Q: What are the two sequences?

A: The target, a minor tail protein from an unclassified Fromanvirus, or possibly one domain of it: MSAFGNYEVVHDTFDYPSHQTDLEIPAPTGKVVLGCHVQHSGFAYRVKSDGSAMIVRNDSQPYSNVTYWMTVAEMGCTS

The starting design, a 92-residue minibinder: GKILGSEEPKSADSTFNVWAFNGLFALPVIKGDSEEDLEIIVDLNLTKEEAIEKIRERFPEDVSKYVEDAVDEAEEKAKEKGPEVINVFINN

In silico complex, binder last:
Amino acid sequence: MSAFGNYEVVHDTFDYPSHQTDLEIPAPTGKVVLGCHVQHSGFAYRVKSDGSAMIVRNDSQPYSNVTYWMTVAEMGCTS
Amino acid sequence: GKILGSEEPKSADSTFNVWAFNGLFALPVIKGDSEEDLEIIVDLNLTKEEAIEKIRERFPEDVSKYVEDAVDEAEEKAKEKGPEVINVFINN
Repeated sequence: MSAFGNYEVVHDTFDYPSHQTDLEIPAPTGKVVLGCHVQHSGFAYRVKSDGSAMIVRNDSQPYSNVTYWMTVAEMGCTS
Repeated sequence: GKILGSEEPKSADSTFNVWAFNGLFALPVIKGDSEEDLEIIVDLNLTKEEAIEKIRERFPEDVSKYVEDAVDEAEEKAKEKGPEVINVFINN
């Protein structure tokens, strides 16, 4: 029995134009974010409680072209 | 490492996630300073006992206690709301 289907790890970049705000980066359509990472130590990041997006925040300054990673999966898979 | 449990984001070296759904758990990990140094571990479809065992293997006792509490919280919320994830913020 499984609750979590096949996963994949994806990455891309985002721009963070304004500090001290939460920015949502949504999961790909039909998937949830199992876990996430931002390759910049100044960012805090988390997964939304329903897994629909990751959320990033920097309290100090804006940044551009910041790399994020997500482990994404389909939920409710039976195999 | 230290747990910084909070609803709001805080500066952290990494975020650890505990997923719960249908009585099973996932403990995904992504960490690293660069693409070539990235560590990716994805433990899916664990029983509660397996999840706790992996947490105890990966973290010092004081951190493990907080992460195990997140397992209990994720389990409880998943019974009410369907699939749930709890974020655990860790500094080294």

Q: Where does the binder sit?

A: It lies across the target's strands around L34 and R46 and reaches the loops carrying F4, Y7 and S49. Binder W19 rests among target F4, V32, V33 and L34, while the binder's fifth strand runs alongside target R46 to S49. All structures and binding outcomes here are computed predictions, with no affinity measurements behind them. Each candidate is an edited copy of the incumbent, the best design so far, and is compared with it.

Q: What does E75D do to the binder?

A: Predicted binding is about the same. This position in the second helix makes no lasting contact with the target as glutamate or as the shorter aspartate. The starting design remains the incumbent.

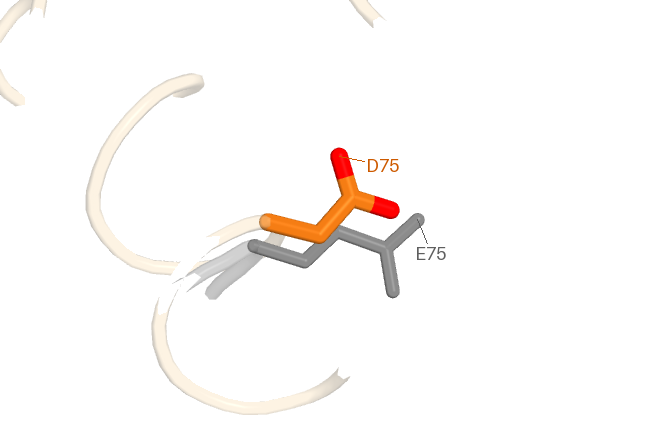
E75D, with no target residue near enough to draw; close-ups show old side chains in gray, new ones in orange and target residues in blue. In every panel, a dashed line is a polar contact in that particular model; the text follows the consensus of the predictions, so the two can differ.

Q: What about P9Q/W19L/V85Y?

A: Predicted binding is weaker, and the edits are dropped. The candidate has no reliable placement, so only the old contacts can be read. Binder P9 brushes target A44 and R46, W19 hydrogen-bonds to the backbone of target V33 and L34, and V85 pairs its backbone with target S49. Leucine lacks tryptophan's broad ring and tyrosine is much bulkier than valine, but no single edit can be blamed.

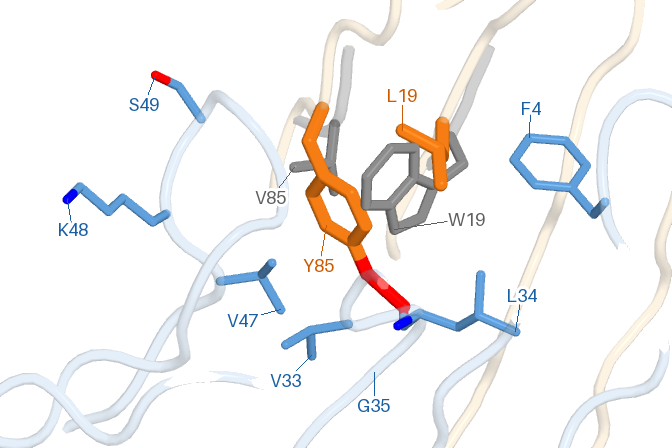
W19L and V85Y, with target F4, V33, L34, G35 and V47 to S49.

Q: And I30M, on the third strand?

A: There is no clear predicted change. Methionine keeps isoleucine's contacts with target C36, H37, W69 and M70 and also reaches T71. The extra reach brings no evident benefit, so isoleucine stays.

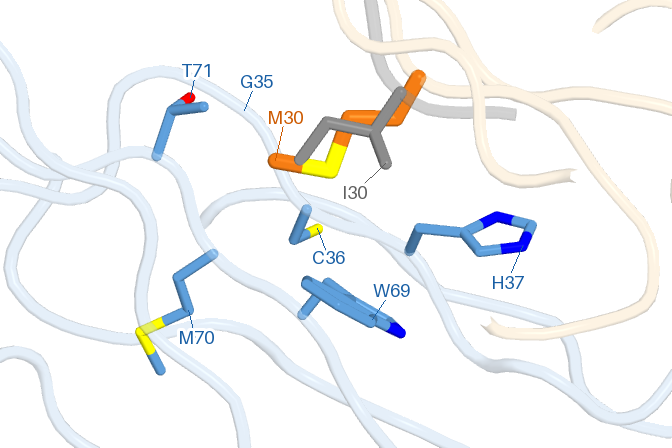
I30M beside target G35 to H37 and W69 to T71.

Q: How does P9G/S14G/L24M fare?

A: It is level with the incumbent in predicted binding and is not kept. Binder G9 gives up proline's light contacts, G14 gains a backbone hydrogen bond to target Y45, and M24 holds target A3 but loses S2. Small gains and losses may cancel.

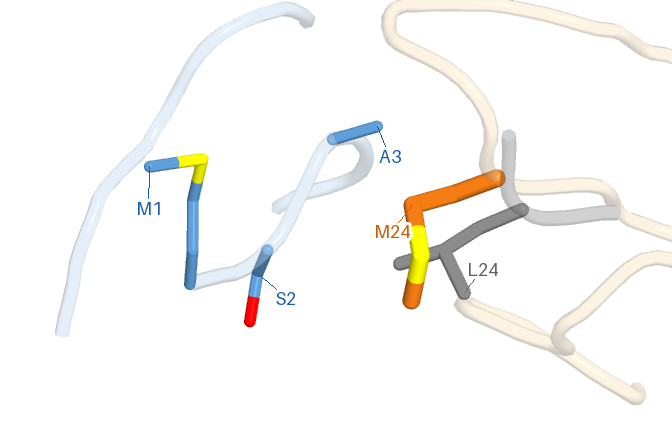
L24M near target M1, S2 and A3.

Q: What happens with F89H?

A: Predicted binding holds steady, and phenylalanine stays. Its ring on the fifth strand lies against target R46, whereas histidine only grazes Y45 and R46. Elsewhere, binder E7 gains a salt bridge and a backbone hydrogen bond with target R46, and binder T15 loses its hydrogen bond to target Y45.

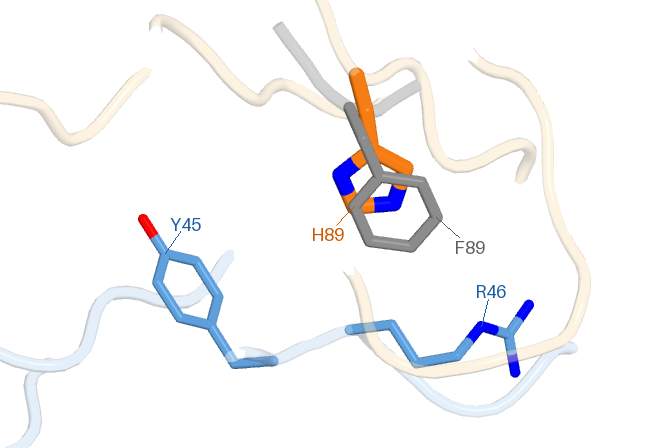
F89H next to target Y45 and R46.

Q: And S11F/L44R/F89D?

A: That is a large predicted loss, with no dependable pose, and it is discarded. Binder S11 only skims target A44, but L44 and F89 lie against target F4, Y7 and R46. Replacing those two hydrophobic side chains with charged ones may be costly, though the bulky F11 could also contribute.

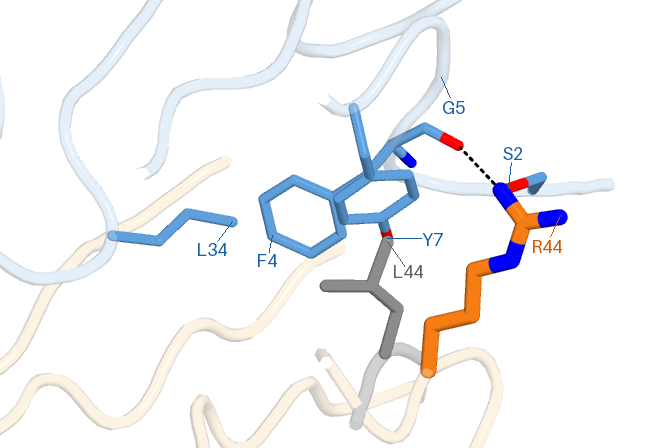
L44R with target S2, F4, G5, Y7 and L34.

Q: What does E7S do?

A: Predicted binding is essentially unchanged. Neither glutamate nor serine in this binder loop holds a steady contact with the target, and the incumbent stands.

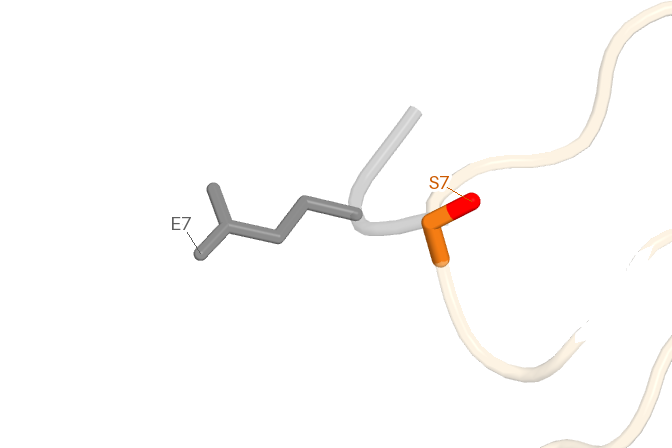
E7S, with no target residue close enough to appear.

Q: And E7G at the same position?

A: Again the prediction is a tie, so glutamate stays. Glycine makes no stable contact either, and binder T15 no longer rests against target Y45. The side chain at position 7 seems to matter little.

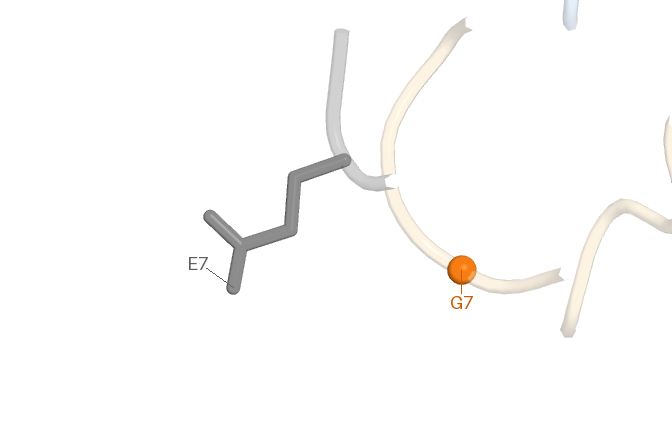
E7G, with the old binder laid onto the new pose and no target residue within drawing range.

Q: What about E84F?

A: Predicted binding is stronger, and this candidate becomes the incumbent. Glutamate on the fifth strand hardly reaches target S49, while phenylalanine settles against it. The ring plausibly covers more of that loop, and removing a negative charge may help with target D50 next in the chain. The gain comes even though binder W19 loses its contact and hydrogen bond with target V33.

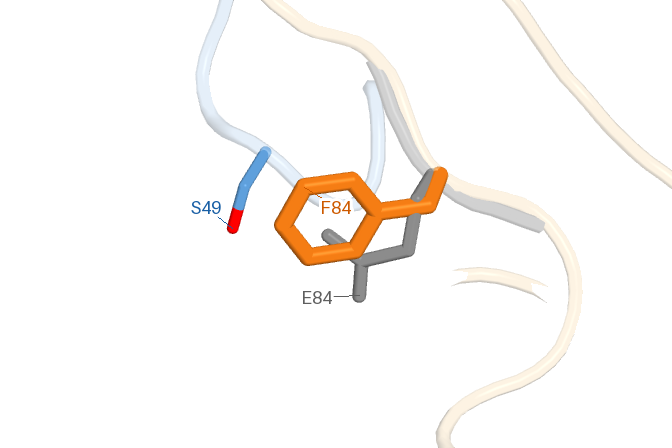
E84F beside target S49.

Q: What does V85Y do by itself?

A: It brings a large predicted loss and is rejected. Valine sits against target V47 and S49 and shares a backbone hydrogen bond with S49. With tyrosine, the complex cannot be placed with confidence. The likely reason is that a big ring does not fit where the two backbones come so close.

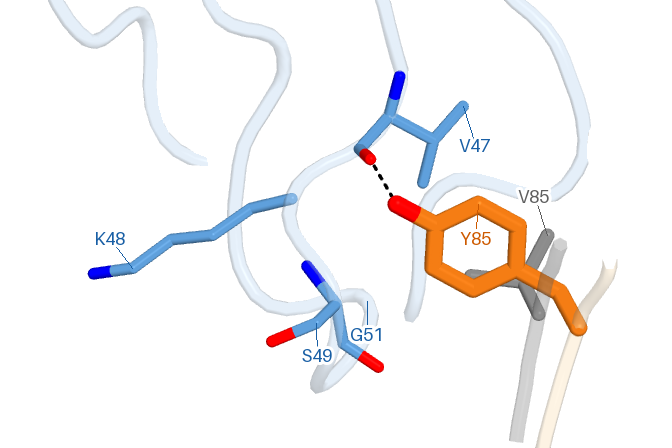
V85Y with target V47, K48, S49 and G51.

Q: And F21Q, on the second strand?

A: Predicted binding weakens, so phenylalanine stays. It touches target A3, F4 and M75; glutamine keeps A3 and M75 but loses F4. Binder P28 also slips off target G35, though W19 regains target V33. A polar amide is probably a poorer match for this nonpolar patch.

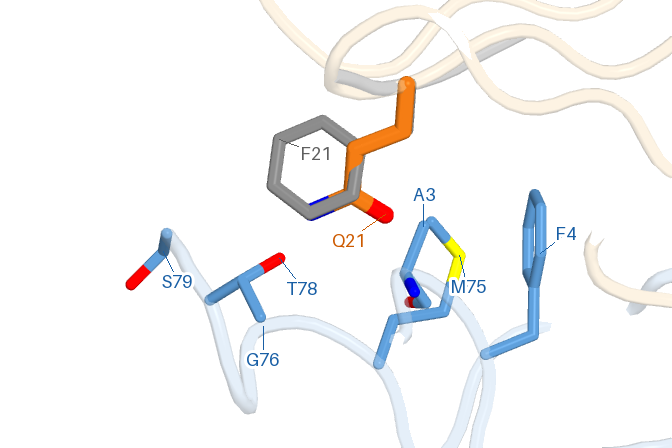
F21Q among target A3, F4, M75, G76, T78 and S79.

Q: How does F89I compare?

A: It is a predicted loss and is not carried forward. Isoleucine makes no sustained contact, leaving target R46 without the ring that lay against it. Since histidine is tolerated here, a flat ring, able to stack on arginine, may matter more than hydrophobicity alone.

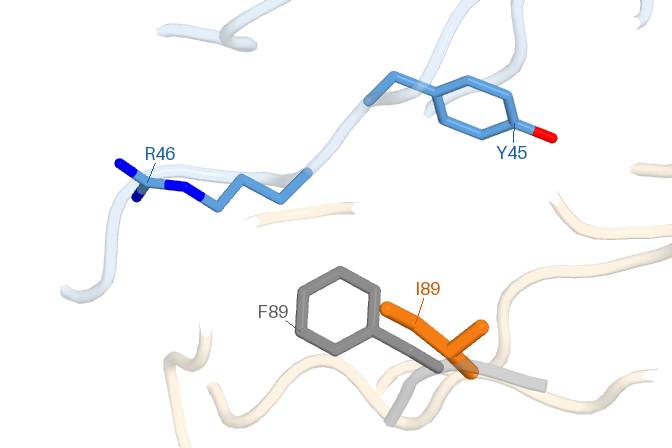
F89I near target Y45 and R46.

Q: What about L44F?

A: The candidate is predicted to bind more weakly, and leucine stays. Both side chains in this binder loop meet target F4 and Y7, and binder W19 even recovers its hydrogen bond to target V33. The contacts do not explain the loss; the stiffer ring may simply fit less well.

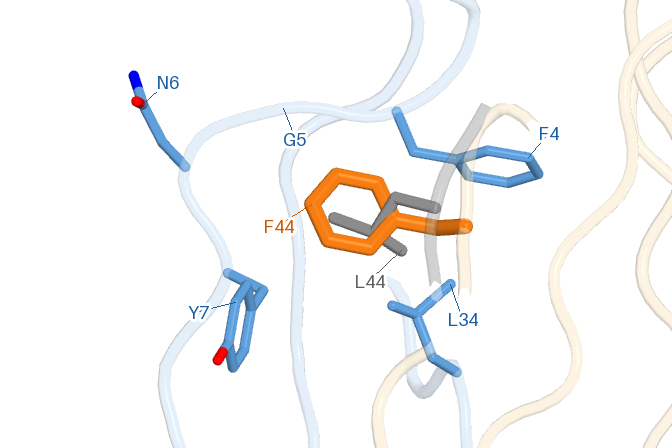
L44F with target F4 to Y7 and L34.

Q: And P28T?

A: This is a predicted gain, and the new incumbent carries E84F/P28T. Threonine on the third strand keeps proline's contacts with target L34 and G35 and adds T71. It also suits a strand better and restores the backbone NH that proline lacks, which may explain the result. Nearby, binder W19 shifts its hydrogen bond from target L34 to V33 and reaches D50, while binder F21 loses target F4 and binder I30 loses target W69.

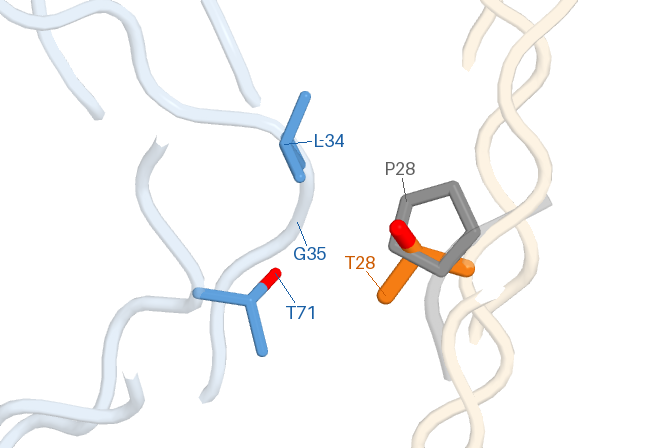
P28T beside target L34, G35 and T71.

Q: What comes of E7D/F84P/N87Y?

A: Predicted binding is far weaker, and all three edits are dropped. Binder E7 has a backbone hydrogen bond to target R46 in the incumbent, which D7 loses. P84 gives up the contact with target S49, and Y87 loses asparagine's hydrogen bond to the backbone of target V47, only brushing R46. The fifth strand's grip seems to loosen, but the edits cannot be weighed separately.

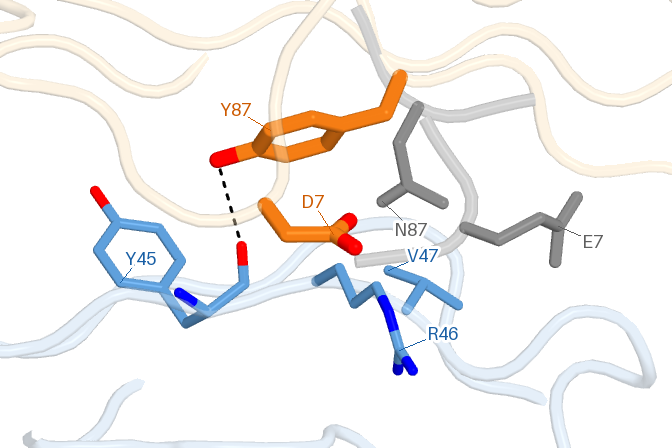
N87Y and E7D with target Y45, R46 and V47.

Q: And A12L/F25E/L44F?

A: The predicted loss is large, no trustworthy pose emerges, and the incumbent stands. Binder A12 and F25 have only glancing contacts with target Y45 and F4 respectively, while L44 lies against target F4, N6 and Y7. L44F is already unfavorable alone. A charge at position 25 could also disturb the binder's own fold, though nothing isolates that.

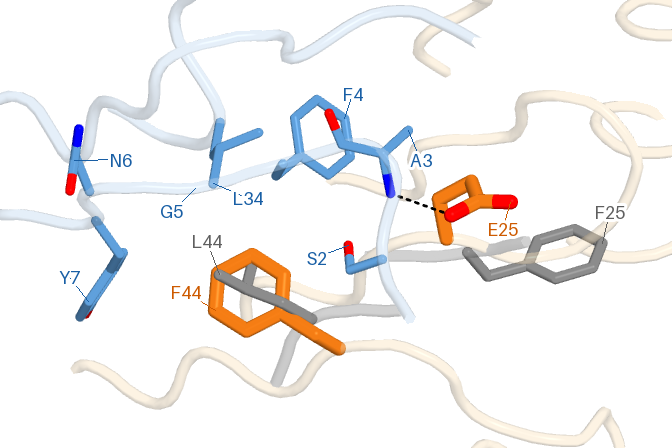
L44F and F25E near target S2 to Y7 and L34.

Q: What does F25W do?

A: Predicted binding falls, so phenylalanine stays. Either ring on the third strand only skims target F4. Binder L44 loses target N6, while binder F21 and I40 gain target F4 and W69 respectively. These shifts offer no clear explanation.

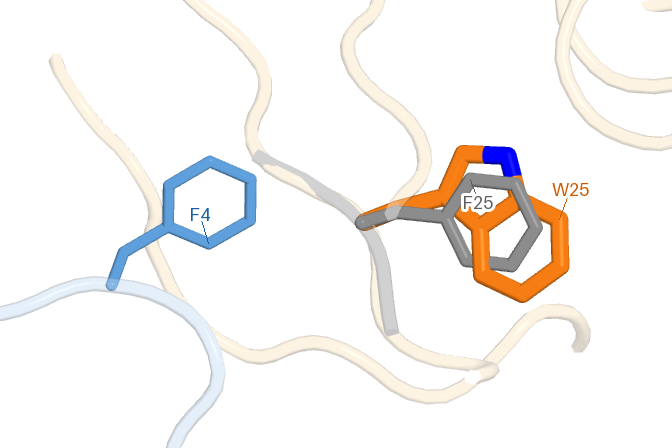
F25W near target F4.

Q: What about K10E?

A: Predicted binding is comparable, and lysine stays. This binder loop residue bonds to target Y45 backbone to backbone, and does so with either side chain. That probably explains why reversing the charge matters so little.

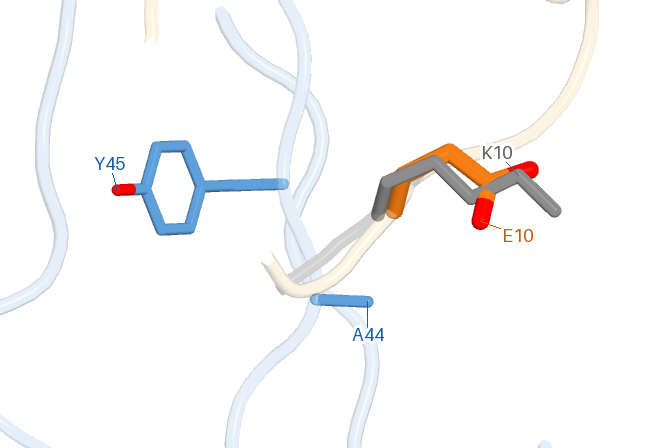
K10E beside target A44 and Y45.

Q: And K10E/A26K/I30T?

A: Predicted binding is much stronger, and the candidate becomes the incumbent. Binder E10 keeps the backbone bond to target Y45. On the third strand, K26 lies against target L34, where alanine touched F4, and T30 only grazes target C36 and H37, where isoleucine sat closely. Binder T28 gains a hydrogen bond to the backbone of target L34, while W19 loses target F4 and V32.

The strand may be settling more snugly around target L34, helped by lysine's long nonpolar stem. Because K10E alone is neutral, the gain probably involves A26K, I30T or the combination, but neither of those edits is tested singly.

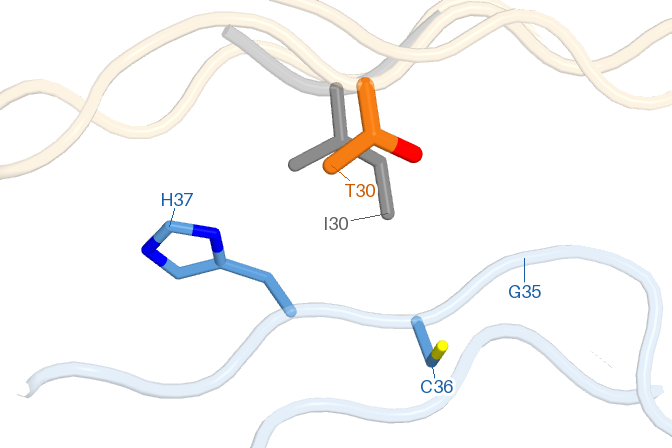
I30T next to target G35, C36 and H37.

Q: Which design is best overall?

A: That last candidate, which carries K10E/A26K/P28T/I30T/E84F. Its interface is confidently modelled, and its predicted binding is far stronger than the starting design's.

Its sequence: GKILGSEEPESADSTFNVWAFNGLFKLTVTKGDSEEDLEIIVDLNLTKEEAIEKIRERFPEDVSKYVEDAVDEAEEKAKEKGPFVINVFINN

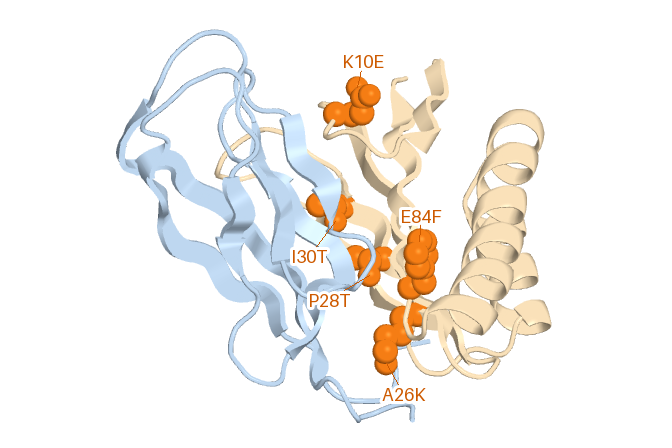
The whole final complex, with the target in pale blue, the binder in pale orange and side chains that differ from the start as orange spheres.

Q: What does this target want from a binder?

A: The predictions favor close cover of target L34, supplied by binder N17, W19, K26 and T28. Threonine is preferred to proline at position 28, where it ends up bonding to the backbone of L34 and touching target T71. Lysine at 26 and threonine at 30 are supported only as part of a combination.

Along target Y45 to S49, they favor backbone hydrogen bonds with well-sized side chains around them: phenylalanine at binder 84, a compact valine at 85 and a flat ring at 89. The best design also keeps N87, which bonds to the backbone of target V47, and a backbone link from position 10 to target Y45 that tolerates either charge. Near the target's N-terminal loop, leucine at 44 and phenylalanine at 21 and 25 are preferred to the alternatives tried.

The predictions argue against tyrosine at 85, isoleucine at 89, glutamine at 21 and extra bulk at 25 or 44. The side chains at 7, 10 and 75 appear to offer little leverage by themselves.